# A minibinder for a Mycobacterium tuberculosis PPE family protein

The binder covers a long, mostly helical surface of a PPE family protein from Mycobacterium tuberculosis. Leucines, alanines and aromatic residues make much of this face nonpolar, with polar residues scattered among them and a proline-rich loop alongside.

Target sequence: TLNARDQPPAEVSDQRVSGLTGAVQLFDLDDTWIGGSSAFMTDAALRYLKWLSKHSKRLWQTANTIHHLANTYEDIRQRVVPPAAIEDNREEVRRLIASDITGENAPAIAELDEQYQSYGDTNVQAMNLYAERAQTLLSQLPRWQEPPQIHQRGRGG

The starting binder has 81 residues, arranged as two helices and a loop-like tail.

Starting sequence: DLELLDELIEYIIELDELIEELAGLLEEAEDDDDDDDEIIREIARVIRRVRRLLPKLSATWSEIMERVAEAFGVDFDDEFQ

The predicted pose of the binder on its target:
């Protein structure tokens, strides 16, 4: 279950959030400050631009990671061997052993055993990649939404 | 699933376009030593568009995260256990 709660909106922090909010409010105030403060407004817009650029890069990195995770999930899901196929493999081995009086089925059994191991390797690989991508994604998501104490844009999670 | 990711990517592309527009306006403001009210108003307009875009990005992003967690956790837990 995800930890989706974020900070209360009433905190007008003087860190990153405060700088963003201040810049936006200044630009909503059209002509009020323009006569005395054009450099001030341009400077605020530049700080906002820098935050946006970093935010966009984080969003792209996150979207890219999710895209890779979704592609990996779909690829692995198509490769994941259903339990029924694994059971069929083991049942066929049992059947071949039961009908094998002189060892004539040993090559077929060996092929099924190799197939069984390949199924397990594929499933383990899928789990490892999923866990790695999910961990990376979670570490990125909580940080940018709201850290518990730092008052950057957010860390969440 | 992938439709939500495409929607997120469309929003990010729109954000990047607004970022480039803002950067260009700021460069024009620097080259122009004058206080150009038109450039300042264009900057404010771009910032307002970004403000409207960010909640959409956040909402789409959050929904995608919930679905990814459900899809990966449920599918692997059921078949693995």
């Amino acid at each position: 279950t995800l930890n989706a709660r974020d900070q209360p909106p009433a905190e007008v922090s003087d860190q990153r959030v405060s700088g963003l909010t201040g810049a936006v409010q200044l630009f909503d105030l059209d002509d009020t400050w323009i006569g005395g403060s054009s450099a001030f407004m341009t400077d605020a817009a530049l700080r906002y631009l820098k935050w946006l650029s970093k935010h966009s890069k984080r969003l792209w990195q996150t979207a890219n990671t999710i895209h890779h995770l979704a592609n990996t999930y779909e690829d692995i899901r198509q490769r994941v061997v259903p339990p029924a196929a694994i059971e069929d493999n083991r049942e066929e081995v049992r059947r071949l052993i039961a009908s094998d009086i002189t060892g004539e089925n040993a090559p077929a059994i060996a092929e099924l055993d190799e197939q069984y191991q390949s199924y397990g390797d594929t499933n383990v690989q899928a789990m490892n990649l999923y866990a790695e991508r999910a961990q990376t994604l979670l570490s990125q998501l909580p940080r940018w939404q709201e850290p518990p104490q730092i008052h950057q844009r957010g860390r969440g999670g | 699933d992938l439709e939500l990711l495409d929607e997120l990517i469309e929003y990010i592309i729109e954000l990047d376009e607004l970022i480039e527009e803002l950067a260009g306006l700021l460069e024009e403001a620097e080259d122009d030593d004058d206080d150009d009210d038109e450039i300042i108003r264009e900057i404010a307009r771009v910032i307002r568009r970004v403000r409207r875009l960010l909640p959409k990005l956040s909402a789409t992003w959050s929904e995608i995260m919930e679905r990814v967690a459900e899809a990966f956790g449920v599918d692997f837990d059921d078949e693995f256990q």

All structures here, and all judgments of stronger, weaker or unchanged binding, are computed rather than measured. Each round makes replacements in the parent, the best design so far, and is compared with it. Residues belong to the binder unless marked as the target's.

## The ends of the first helix

Round 1. L22, in the first helix, rests on target L49, while D37, in the second, has no steady contact. What do L22W and D37F do?

Result: The modelled interface deteriorates, and the parent stays. The variant cannot be placed reliably. Tryptophan may be too bulky here, but D37F could also be responsible.

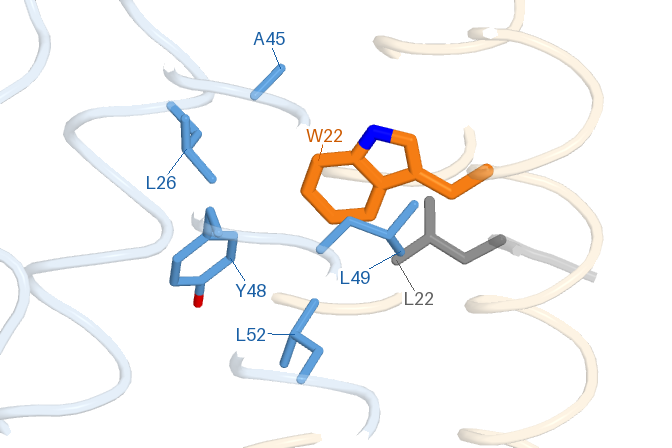
L22W near target A45, Y48, L49 and L52, with the old side chain gray, the new one orange and target residues blue. Here and below, any dashes link polar atoms that lie close in one sampled model; the text follows the consensus of the predictions, so the two can differ.

Round 2. L5 lies against target I66 and H67, and F80, in the tail, against target M127. How do L5T and F80V fare?

Result: Predicted binding is about the same, so neither is kept. T5 and I9 now touch target A63, and V80 still reaches target M127. These contacts may make up for the smaller side chains.

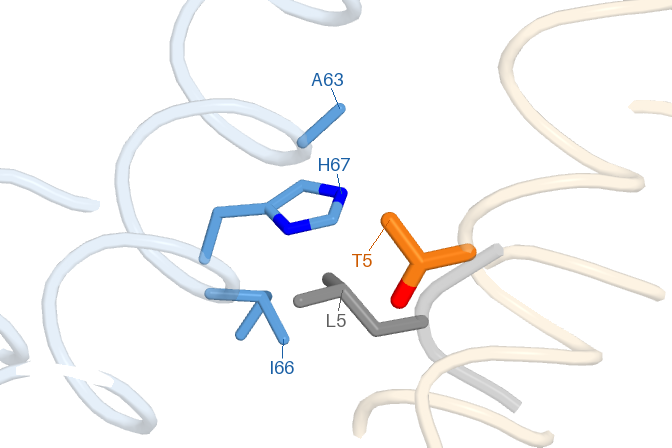
L5T beside target A63, I66 and H67.

## The middle of the second helix

Round 3. A44 touches target F27, and S58 has no regular partner. What follows from A44I and S58R?

Result: A large predicted gain makes this the new parent. R58 lies against target W144 and forms a salt bridge with target E146, while I44 has no steady contact. The binder also shifts, and F80 meets target R143. Arginine plausibly suits this loop by offering both a long stem for the ring and a positive charge for the acid, though neither replacement is tested alone.

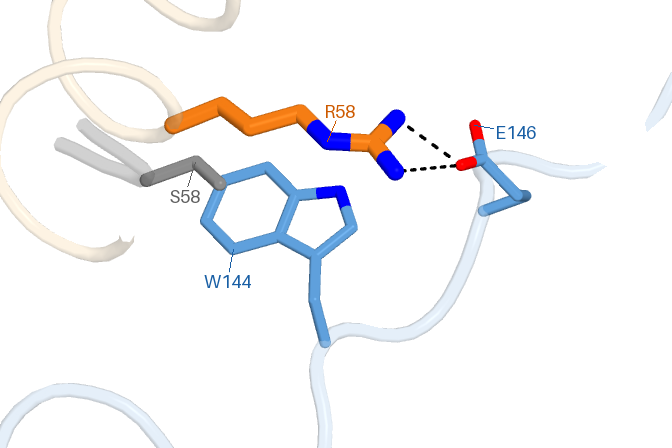
S58R with target W144 and E146.

Round 4. R51 forms a salt bridge with target D28 and touches target L29; A59 makes no lasting contact. Do R51Q and A59R matter?

Result: The modelled interface holds roughly level, and the parent is retained. Q51 only grazes target Y48, R59 finds no partner, and F80 leaves target R143. The bridge to target D28 appears dispensable, perhaps because water competes for the charges.

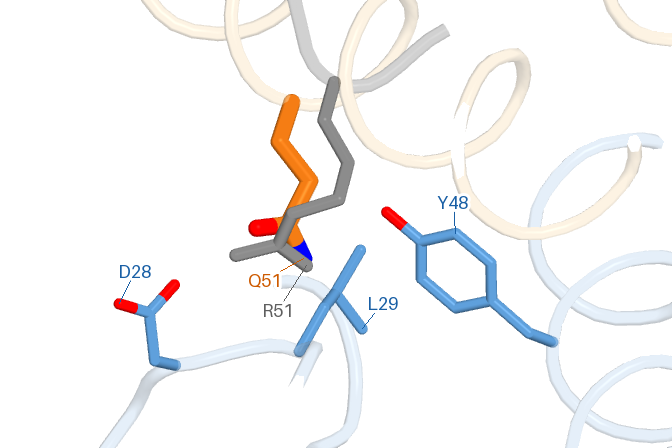
R51Q with target D28, L29 and Y48.

## The helical face and the neighboring loop

Round 5. I12 sits against target L59 and W60, and I43 against target M41. What happens with I12W and I43W?

Result: The variant is predicted to bind far more weakly and is dropped. No dependable arrangement emerges. Large indole rings may hold the helices away from a surface that isoleucine already reaches.

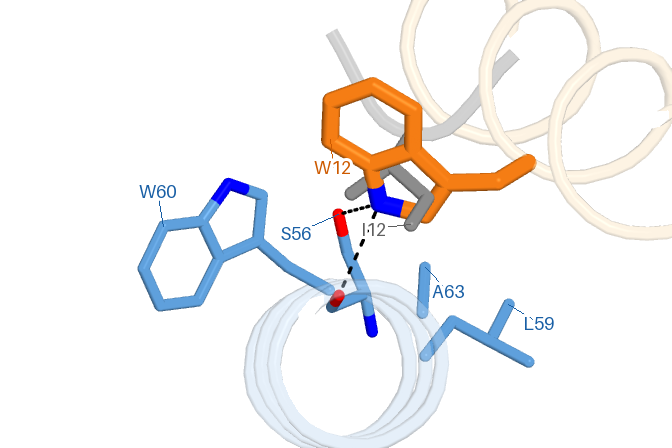
I12W among target S56, L59, W60 and A63.

Round 6. L15 touches target S56, and R58 engages target W144 and E146. In the tail, D75 has no steady partner and E79 pairs with target R143. What do L15M, R58V, D75E and E79A bring?

Result: They bring a large predicted loss and are discarded. The binder's position becomes uncertain. Valine and alanine cannot form the salt bridges to the target's loop, which is one likely cause.

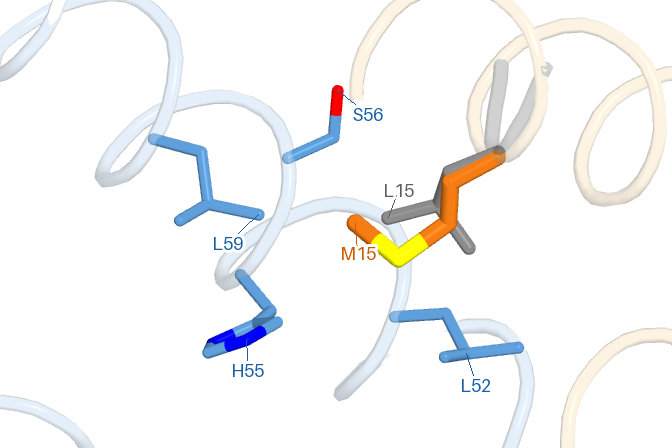
L15M, overlaid on the parent's pose, near target L52, H55, S56 and L59.

Round 7. In the second helix, L54 leans on target W51, and V68 brushes target I66 and L138. How do L54Y and V68A compare?

Result: The modelled interface deteriorates sharply, so the parent stands. Y54 touches target W51, H55, W144 and P147, with hydrogen bonds to target W144 and the backbone of target Q145. R48 gains a salt bridge with target D30, while A68 has no steady contact and F80 loses target R143. With so much added, the contacts do not readily explain the loss.

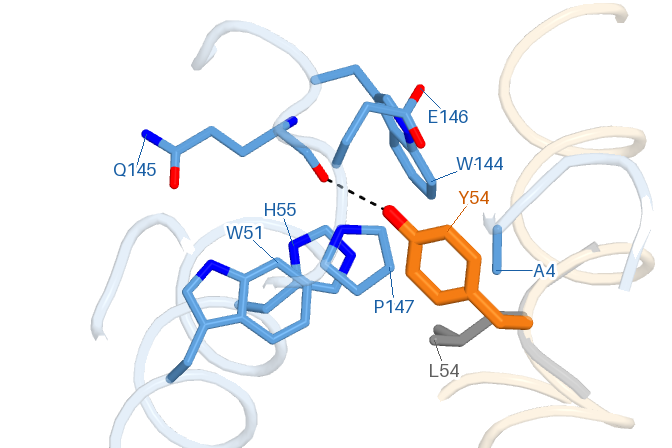
L54Y with target W51, H55, W144, Q145 and P147.

Round 8. L26 covers target T42, A45, L46 and L49, and I47 meets target F27, A45 and Y48. F72 lies on target L69, Y130, A134 and L138, while F76 skims target R143. What is the effect of L26E, I47N, F72D and F76L?

Result: Much weaker binding is predicted, and the set is rejected. The model finds no convincing placement. Burying charged or polar groups against nonpolar patches is costly, which probably contributes.

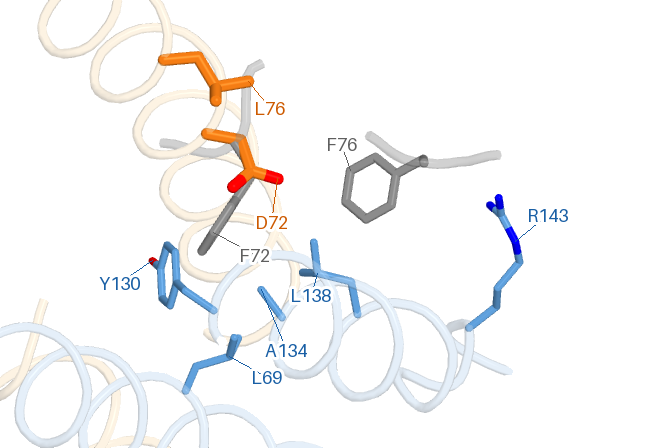
F72D and F76L, overlaid on the parent's pose, near target L69, Y130, A134, L138 and R143.

Round 9. D16 hydrogen-bonds to target S56 and W60, and W61 rests against target T62 and W144. What comes of D16N and W61L?

Result: The predicted loss is large, and the parent remains. The variant has no reliable pose. Asparagine trades an acceptor oxygen for a donor group, possibly upsetting the hydrogen bonds, and leucine may not reach the target's loop. The effects cannot be separated.

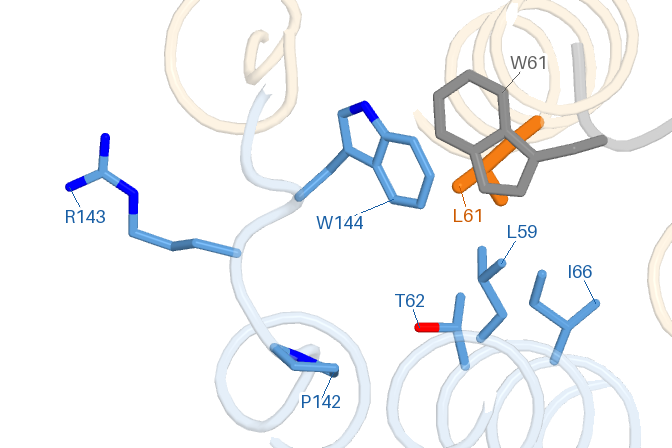
W61L near target L59, T62, I66 and W144.

Round 10. I12 contacts target L59 and W60, and R58 contacts target W144 and E146. F76 grazes target R143, the salt-bridge partner of E79. How does the binder respond to I12V, R58A, F76W and E79D?

Result: It is predicted to bind much more weakly, so nothing carries forward. Its placement is unresolved. As in round 6, R58 is removed and E79 altered, which hints that the loop contacts matter without isolating them.

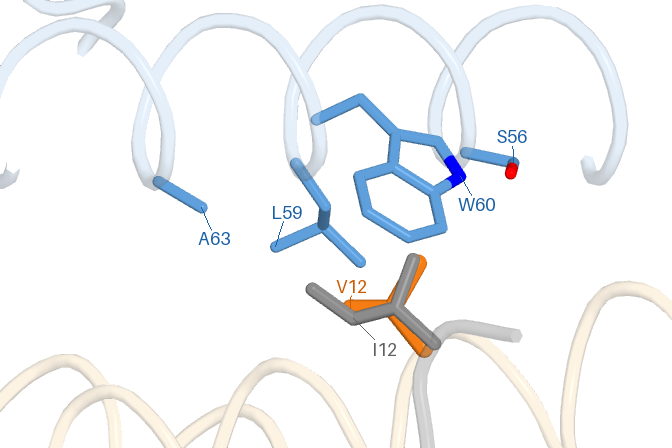
I12V beside target S56, L59, W60 and A63.

Round 11. I19 meets target L49 and L52, R51 target D28 and L29, and L54 target W51. F72 covers target L69, Y130, A134 and L138. Where do I19T, R51Q, L54P and F72Y lead?

Result: The modelled interface deteriorates greatly, and the variant is set aside. No pose is trustworthy. Since R51Q is tolerated in round 4, suspicion falls on the others, especially proline, which tends to break helices.

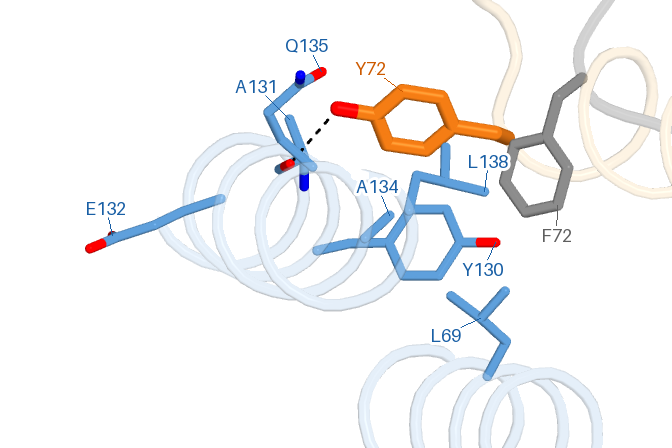
F72Y near target L69, Y130, A134 and L138.

## Packing along both helices

Round 12. L5 touches target A63, I66 and H67, and L22 touches target L49. What changes with L5I and L22F?

Result: A large predicted loss leaves the parent in place. I5 retains target I66 and H67, and F22 spreads over target A45, Y48, L49 and L52. However, A23 loses target L49, L26 loses target T42, and F80 loses target R143. The ring may gain its contacts by displacing its neighbors.

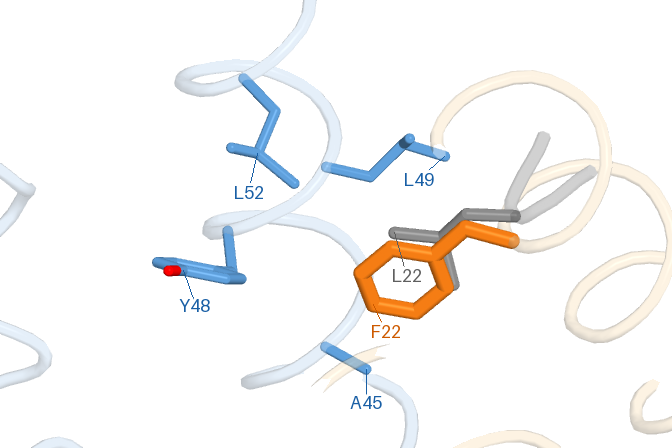
L22F with target A45, Y48, L49 and L52.

Round 13. R51 pairs with target D28 and touches target L29, while W61 lies on target T62 and W144. What do R51A and W61H do?

Result: Binding is predicted to weaken, and the pair is not kept. A51 has no steady contact, and H61 keeps only target T62. I44 gains target W33, while F80 loses target R143. Given round 4, lost contact with target W144 seems a likelier cause than the missing salt bridge.

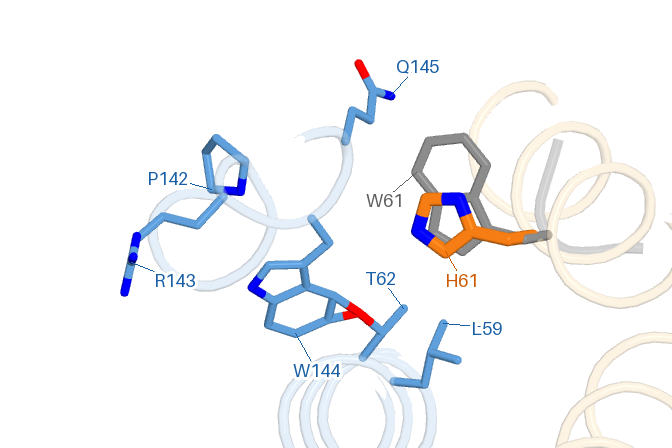
W61H near target T62, P142 and W144.

Round 14. L5 lies against target A63, I66 and H67, and I19 against target L49 and L52. How do L5F and I19Y fare?

Result: The modelled interface deteriorates severely, and both are dropped. The binder cannot be positioned with confidence. Aromatic rings may crowd the first helix's contact face.

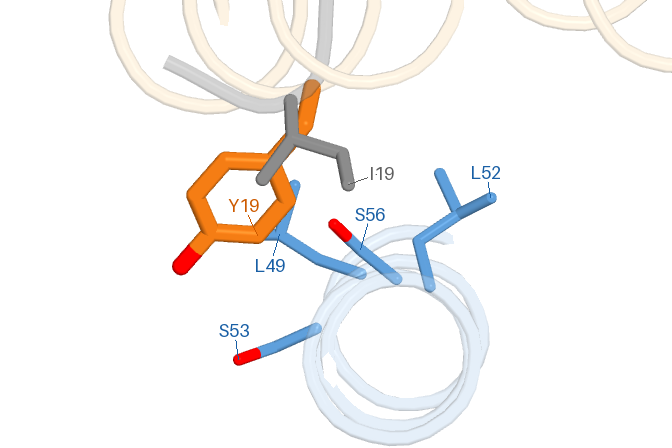
I19Y among target L49, L52, S53 and S56.

Round 15. I40 touches target M41, I44 lacks a steady partner, V50 sits on target Y48 and L52, and E79 pairs with target R143. What follows from I40L, I44M, V50D and E79Y?

Result: The parent stays, as this variant is predicted to bind far more weakly. Its pose is undetermined. A charge on the nonpolar face at position 50 and removal of the acid at 79 are both plausible causes.

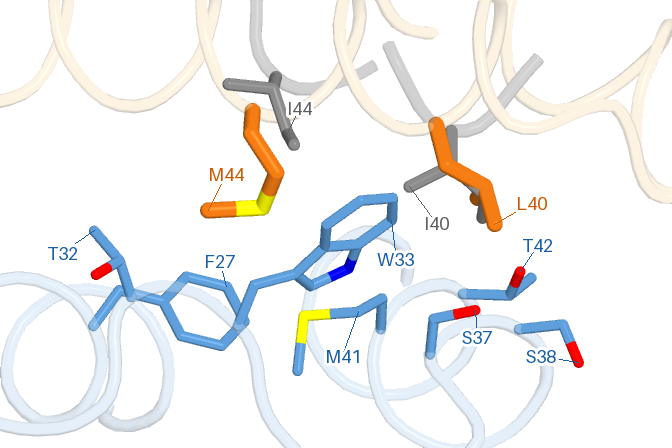
I40L and I44M near target F27, W33, S38 and M41.

Round 16. I12 rests on target L59 and W60, and F72 on target L69, Y130, A134 and L138. What happens with I12A and F72Y?

Result: There is a predicted loss, and neither is adopted. A12 keeps only target W60, and Y72 only target L138. Alanine is probably too short to fill its site, and tyrosine's hydroxyl may unsettle the ring's packing.

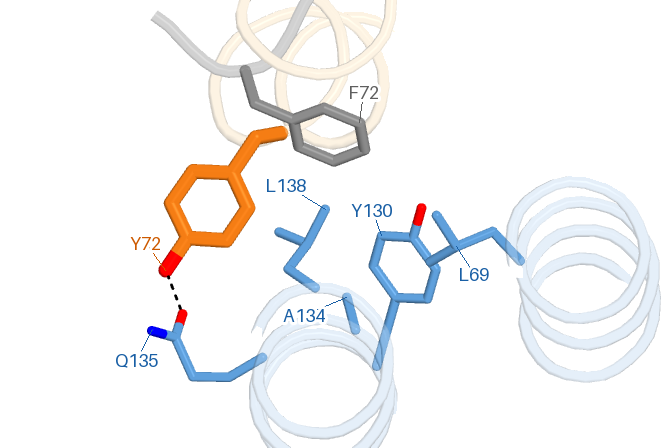
F72Y beside target L69, Y130, A134, Q135 and L138.

Round 17. I12 contacts target L59 and W60, while F76 lightly touches target R143. What is the effect of I12F and F76W?

Result: Predicted binding falls steeply, so the parent is unchanged. No clear pose emerges. Larger and smaller residues at position 12 both accompany losses, suggesting a close fit for isoleucine, although other replacements are always present.

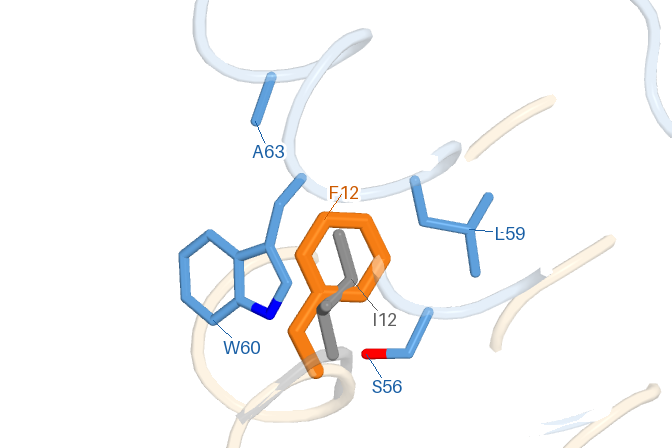
I12F with target S56, L59, W60 and A63.

## The patch around target T62 and I66

Round 18. A59 has no steady contact, W61 touches target T62 and W144, M65 touches target L141, and F80 touches target R143. What do A59R, W61R, M65F and F80N bring?

Result: The modelled interface improves, and this becomes the parent. R61 keeps target W144 and hydrogen-bonds to the backbone of target P142. F65 covers target T62, I66 and L141. R59 has no partner, N80 grazes target L138 and L141, and F76 gains target L138. Arginine may secure the loop while phenylalanine takes over nonpolar packing, but no single replacement can be credited.

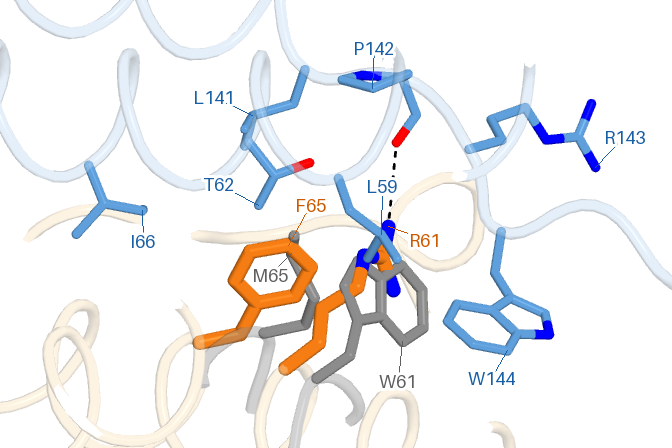
W61R and M65F with target T62, I66, L141, P142 and W144.

Round 19. I64 lies against target I66, and R67 has no lasting contact. How do I64L and R67A compare?

Result: The variant is predicted to bind more tightly, and both are kept. L64 still touches target I66, and A67 has no partner. Elsewhere, I9 gains target A63 and F76 gains target I66. Contacts at the replaced positions do not explain the gain; leucine's shape or alanine's preference for helices may help the binder settle.

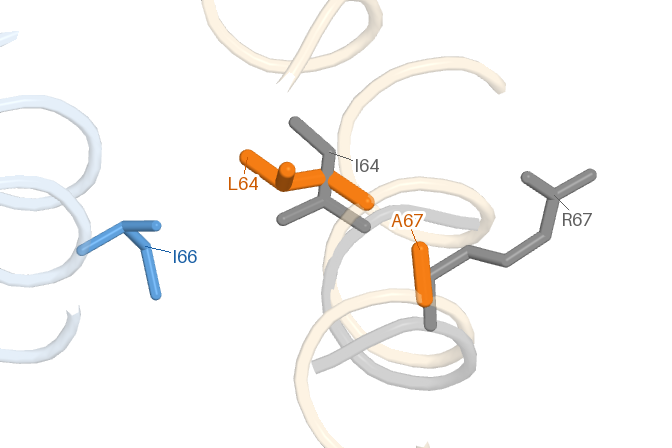
I64L and R67A with target I66.

## The whole interface

The best design comes from round 19 and shows a large predicted gain over the start, with a confidently modelled interface. It carries A44I, S58R, A59R, W61R, I64L, M65F, R67A and F80N.

Final sequence: DLELLDELIEYIIELDELIEELAGLLEEAEDDDDDDDEIIREIIRVIRRVRRLLPKLRRTRSELFEAVAEAFGVDFDDENQ

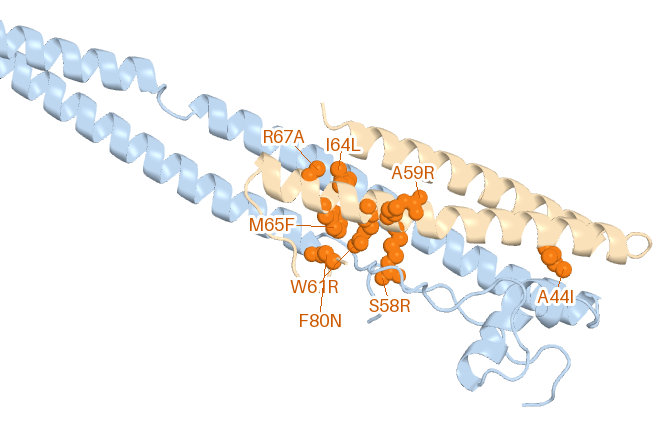
The final complex, with the target pale blue, the binder pale orange and side chains that differ from the start as orange spheres.

On the first helix, the predictions favor medium-sized aliphatic side chains. L5, I12, I19, L22 and L26 follow the target helix from H67 to T42, with D16 supplying hydrogen bonds to target S56 and W60. The second helix and tail extend the nonpolar cover: I47, V50 and L54 lie around target Y48, W51 and L52, while L64, F65 and F76 gather at target I66 and F72 meets target L69.

At the target's loop, the predictions favor long, charged side chains. R58 and R61 lie against target W144 while reaching target E146 and the backbone of target P142, respectively, and E79 pairs with target R143. The salt bridge from R51 appears less important.

Because replacements always come in groups, these preferences are inferences. The predictions argue against aromatic rings at positions 12, 19 and 22, acids on the nonpolar face, proline within the second helix, and removal of the charges that meet the loop. They also favor judging the fit as a whole, since a side chain can gain contacts while the modelled interface deteriorates.